User: What surface of the target does this binder cover? The target is adenylyl-sulfate kinase from Actinomycetes, and the binder is a 66-residue minibinder.

Target: MNGATVWLTGLPSAGKSTIARALAERLRSGRRVEVLDGDEIRAHLSPGLGFSREDRIENVRRVGWLAQLLARNGVLAVVPVIAPYAEARREVRAAHEAAGTPYLEVYVATPLDTCAQRDVKGLYARRARGELTGLTGVDDPYEPPEEPELTVDTRACAPAGTAAQVHAALRERGLA

Starting binder: QEESEDEEKREKVLKRVKFAKKLLENFEGEDSEKVIEEFLELIAKFDGEFSIEELEAAFEEFAESQ

Advisor: It covers a largely helical patch, where the target's I41, L45, W65, L66, L69 and L70 offer greasy side chains, bordered by charged R32, E34, E40, R62 and R72. All structures and binding outcomes here are computed, not measured. Each trial changes the baseline, the best binder so far.

User: In the binder's first helix, K15 rests against target H44. Is the binder improved by K15R?

Advisor: It appears not; predicted binding is about the same. Arginine also rests on H44, probably because it is similarly long and positive. The baseline stays.

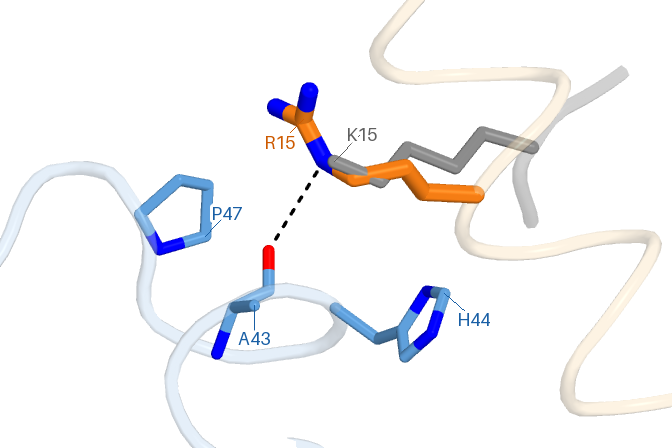
K15R near target A43, H44 and P47, with the old side chain gray, the new one orange and target residues blue. The close-ups each come from a single predicted structure, whose polar contacts are dashed; the text follows the consensus of the predictions, so the two can differ.

User: Is binding worse or better with K15H, at that same H44 contact?

Advisor: Neither, by prediction, so lysine stays. The shorter histidine only grazes H44, and binder L42 loses target L69. Position 15 seems to contribute little.

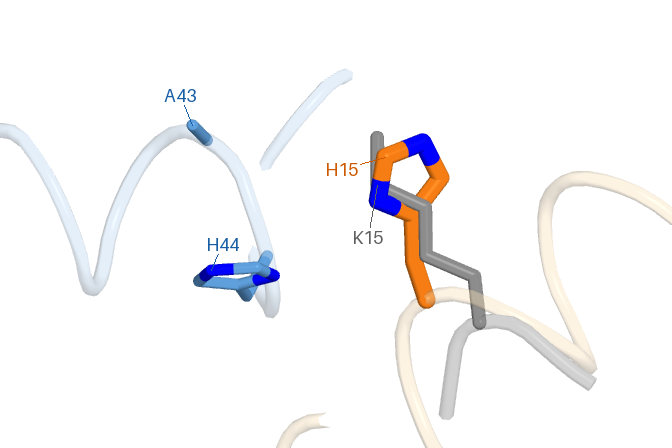
K15H near target A43 and H44.

User: Predict the consequence of R16T, N26W and E28I. R16 brushes target H44, L45 and P47, N26 hydrogen-bonds to target R32 and E34, and E28, in a loop, has no steady partner.

Advisor: Probably much weaker engagement, with no reliable pose. Tryptophan may be too bulky here, but any of the three could be responsible. None is kept.

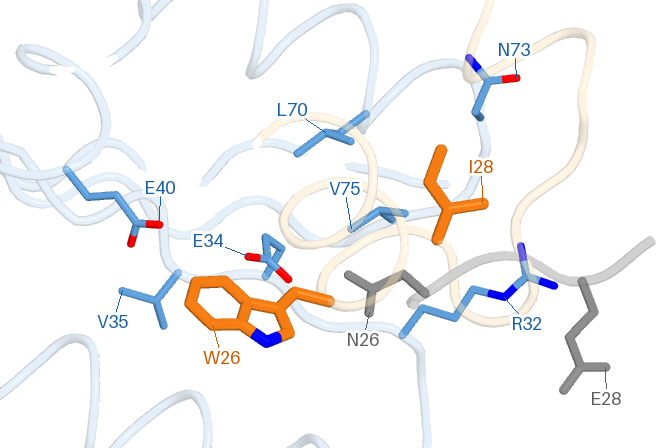
N26W and E28I, laid onto the earlier pose, near target R32, E34 and V75.

User: Would you expect F19Y, L23D and E28F to loosen the hold? F19 nestles among target E40, I41, H44 and L66, L23 meets L66, and E28 has no lasting contact.

Advisor: Yes, the predicted hold loosens, and the pose becomes uncertain. Aspartate beside greasy L66 is a plausible cause, since burying charge is costly. The baseline stands.

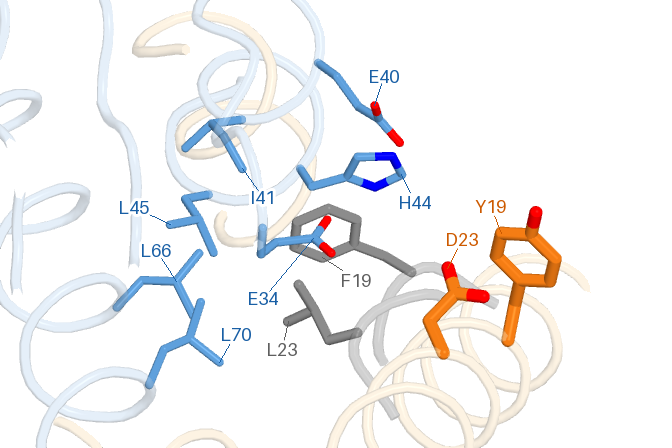
F19Y and L23D, laid onto the earlier pose, near target I41, H44 and L66.

User: How would you characterise the impact of F19H, L23Y and F46Y? F19 and L23 share target L66, while F46, in the second helix, lies against target L45, R62 and W65.

Advisor: The modelled bound state is greatly destabilised, with no dependable placement. Each change adds polar atoms to a hydrophobic contact, which may explain it. All are dropped.

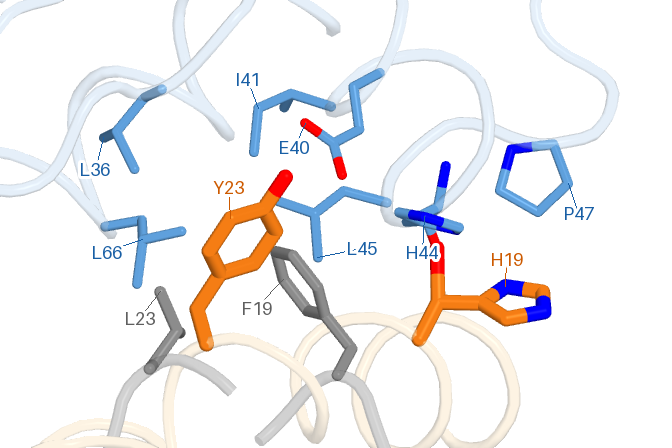
L23Y and F19H near target L36, I41, H44 and L66.

User: Is the binder improved by L23N and F27L? L23 touches target L66, and F27, in the loop, covers target L70, N73 and V75.

Advisor: It appears not; predicted binding worsens sharply, and no clear pose emerges. Asparagine is polar and leucine lacks the ring's breadth, so both may cover the patch poorly. Neither stays.

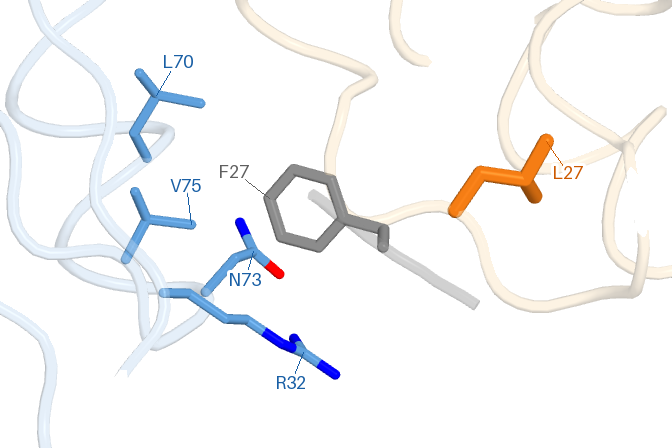
F27L, laid onto the earlier pose, near target L70, N73 and V75.

User: N26 bonds to target R32 through backbone and also to E34. Is binding worse or better with N26D?

Advisor: Neither; the prediction hardly moves, and the baseline remains. Aspartate loses those bonds and sits near the like-charged E34, suggesting that asparagine's bonds are worth little.

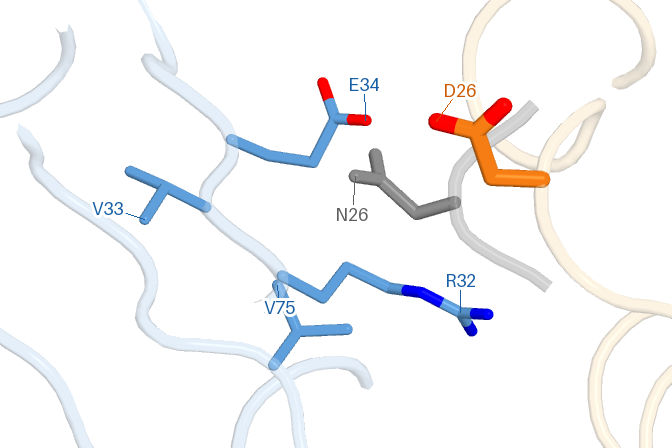
N26D near target R32 and E34.

User: Predict the consequence of E38K and F39Y. In the second helix, E38 leans on target L69 and forms a salt bridge with R72, while F39 meets target L66 and L69.

Advisor: Probably far weaker engagement, without a trustworthy pose. Lysine could repel R72, and tyrosine's hydroxyl may sit badly among leucines. Both are discarded.

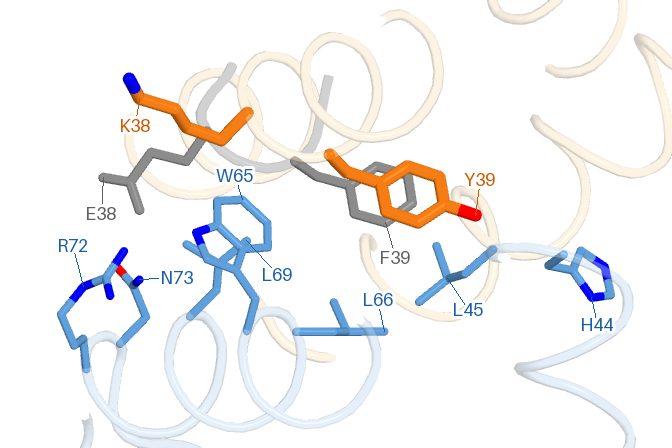
F39Y and E38K near target L66, L69 and R72.

User: Would you expect L23F, K34M and E38D to loosen the hold? L23 meets target L66, K34 hydrogen-bonds to target N73, and E38 pairs with target R72.

Advisor: Yes, it loosens in the model, leaving the pose unresolved. Phenylalanine adds bulk, methionine cannot donate lysine's hydrogen bond, and aspartate may fall short of R72. Their effects cannot be separated, and none is kept.

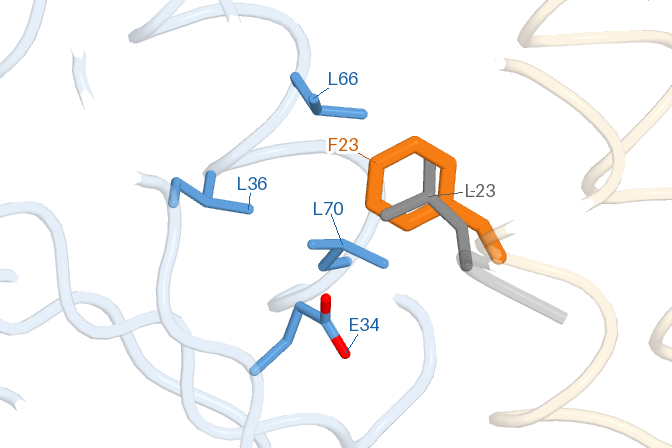
L23F near target E34, L36, L66 and L70.

User: What is the impact of E38R, F39L and F46L? The originals engage target R72, L66 and W65, respectively, among others.

Advisor: The predicted bound state is severely destabilised, with no settled pose. Another positive charge facing R72, plus the loss of two rings, could undermine the second helix's grip. The baseline holds.

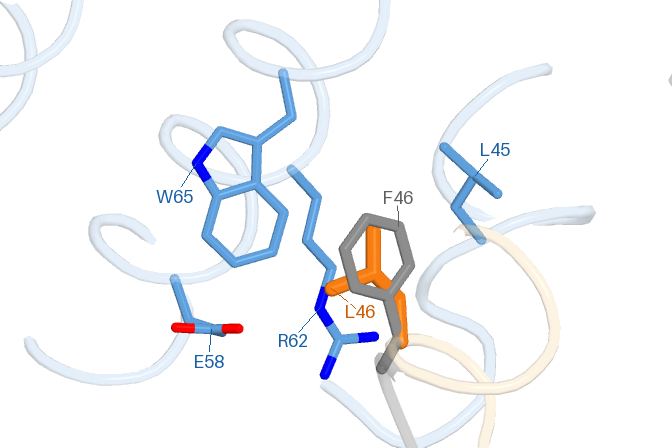
F46L near target L45, R62 and W65.

User: Is the binder improved by F19Y and N26L? F19 sits among target E40, I41, H44 and L66, and N26 bonds to target R32 and E34.

Advisor: It appears so, by prediction, and both enter the baseline. Y19 keeps I41, H44 and L66, while L26 keeps the backbone bond to R32 and lies against E34, though binder L23 loses L66. Leucine may suit the nonpolar stem of E34, but neither change is isolated. The earlier setback involving F19Y probably comes from its companions.

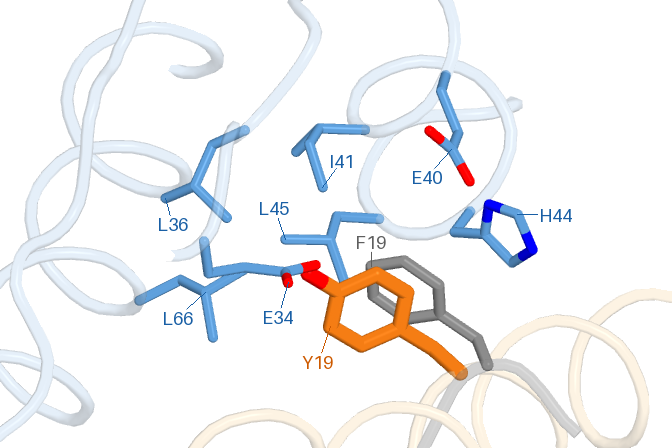
F19Y near target I41, H44 and L66.

User: Is binding worse or better with R16K and D47F? R16 now sits near the like-charged target R62, which D47, in a loop, just brushes.

Advisor: Worse, as predicted, so neither stays. K16 has no steady partner. F47 reaches target L45, R62 and W65, but binder F46 loses L45 and Y19 loses H44. The added ring may displace useful contacts.

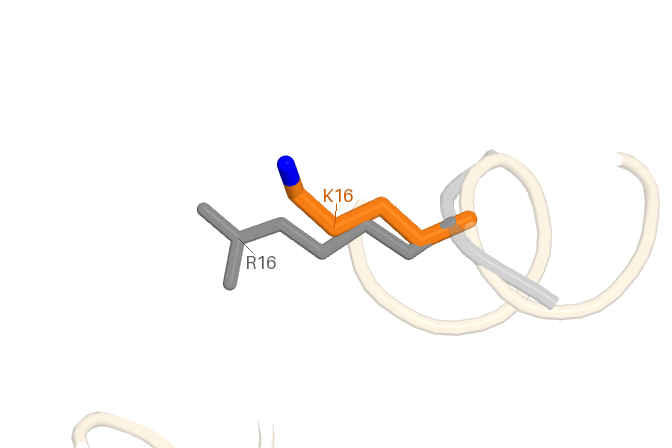
R16K, with the old binder laid onto the new pose and no target residue close enough to draw.

User: Predict the consequence of E2K, K12R and R16K. E2 has no steady contact, K12 skims target P47, and R16 is near target R62.

Advisor: Probably stronger engagement, and all three join the baseline. K2 and R12 make no stable contacts, but K16 rests on target L45 and hydrogen-bonds to its backbone. Binder Y19 gains L45, F46 regains a backbone bond to R62, and L26 loses its bond to R32. Lysine may help, but it finds no partner alongside D47F, so context seems to matter.

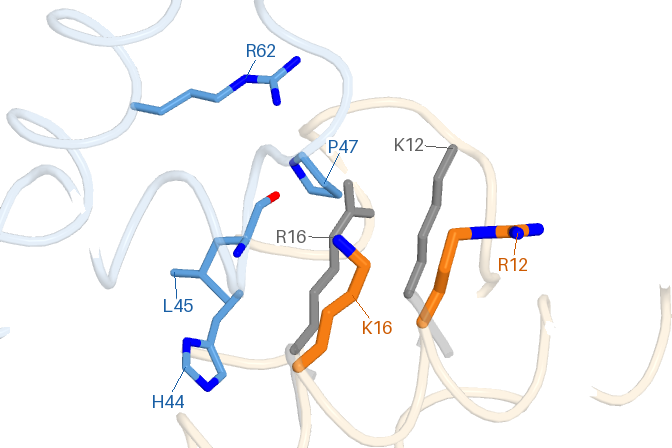
R16K and K12R near target H44, L45, P47 and R62.

User: Would you expect L23I, L26F and F27A to loosen the hold? L23 grazes target L66 and L70, L26 lies on target E34, and F27 covers target R32, N73 and V75.

Advisor: Yes, the computed hold loosens greatly, and none is kept. I23 meets L70, and F26 touches E34 and V75 and bonds to R32, but A27 merely brushes R32. Losing the ring at 27 probably outweighs those gains.

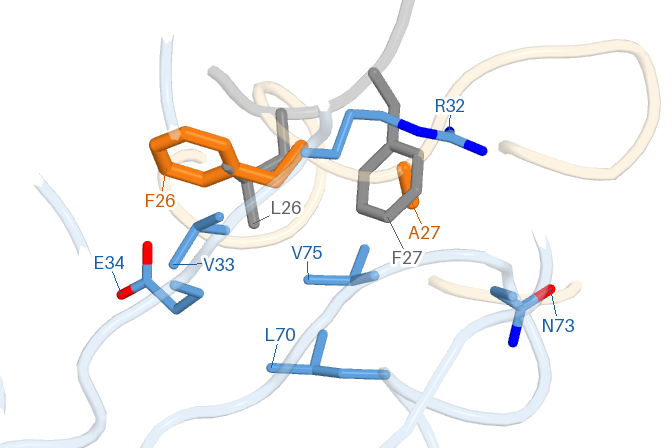
L26F and F27A near target R32, E34, N73 and V75.

User: What is the impact of K15S, L23V and F27Q? K15 rests on target H44, L23 skims target L66 and L70, and F27 covers target R32, N73 and V75.

Advisor: The modelled bound state is strongly destabilised, so the baseline stays. V23 meets L70, but S15 and Q27 only graze the target. Binder Y19 and L42 lose L66, and K22 loses a salt bridge to E34. The missing ring is again a likely cause.

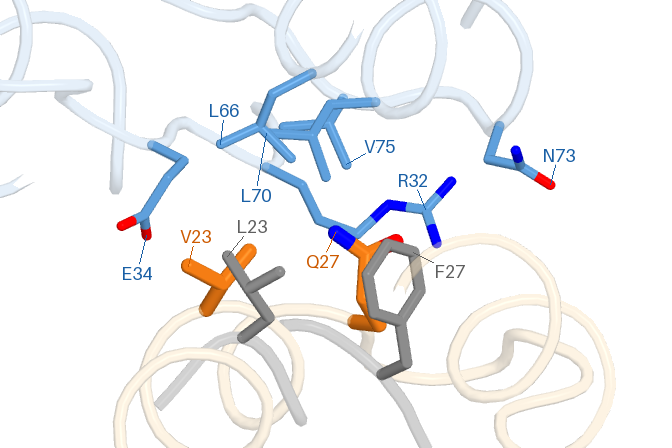
F27Q and L23V near target R32, L70, N73 and V75.

User: Is the binder improved by L23A, F27V and E38P? L23 grazes target L66 and L70, F27 spans target R32, N73 and V75, and E38 engages target L69, R72 and N73.

Advisor: It appears not; predicted binding is far worse, with no credible pose. Smaller side chains likely leave gaps, while proline removes the salt bridge and may distort the helix. All are dropped.

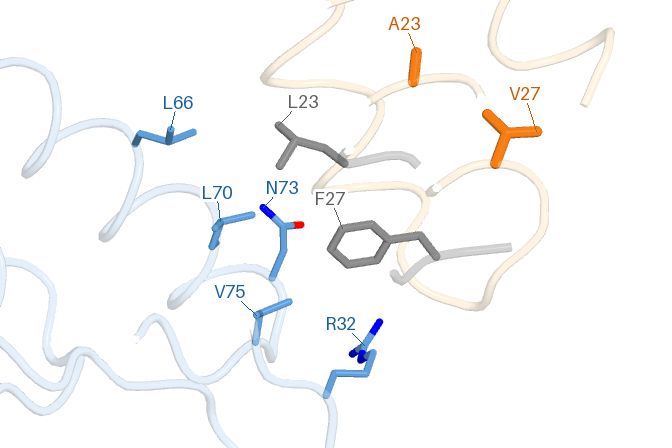
F27V and L23A, laid onto the earlier pose, near target L70, N73 and V75.

User: D31, in the second helix, has no steady partner. Is binding worse or better with D31E?

Advisor: Better, by prediction, and it joins the baseline. E31 forms a salt bridge with target R32, and binder L26 recovers its backbone bond there. Glutamate's extra carbon probably supplies the reach that aspartate lacks.

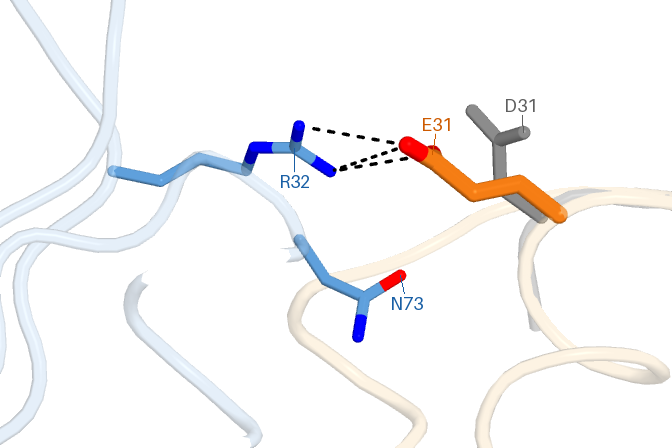
D31E near target R32 and N73.

User: Which design is best overall?

Advisor: The one carrying E2K, K12R, R16K, F19Y, N26L and D31E. It is predicted to bind far better than the start, with a confidently modelled interface.

Final binder: QKESEDEEKRERVLKKVKYAKKLLELFEGEESEKVIEEFLELIAKFDGEFSIEELEAAFEEFAESQ

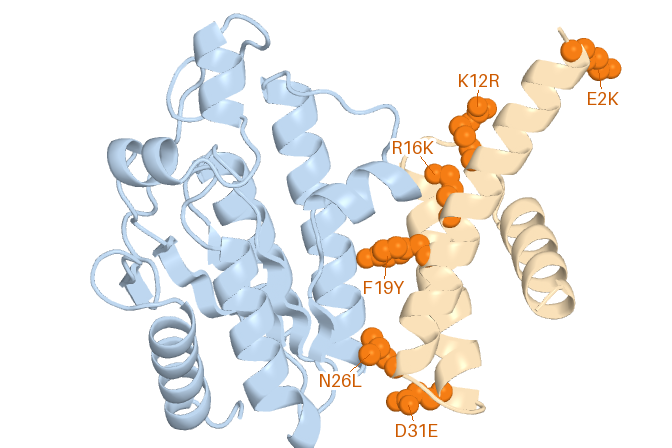
The final complex, target pale blue and binder pale orange, with side chains that differ from the start as orange spheres.

User: What does this target want from a binder?

Advisor: The predictions favor an aromatic core: binder Y19 against target I41, H44, L45 and L66, F27 over L70, N73 and V75, and F39 and F46 along L45, L66 and W65. Leucines at binder 23, 26 and 42 fill in around them.

At the rim, they favor glutamates at binder 31 and 38, facing target R32 and R72. Binder K22 pairs with target E34 and E40, K34 with N73, and K16 with the L45 backbone, while position 15 tolerates arginine or histidine.

They disfavor losing the ring at 27, polar residues at 23, positive charge or proline at 38, and an extra ring at 47. Those warnings come from combined changes, so individual blame remains an inference.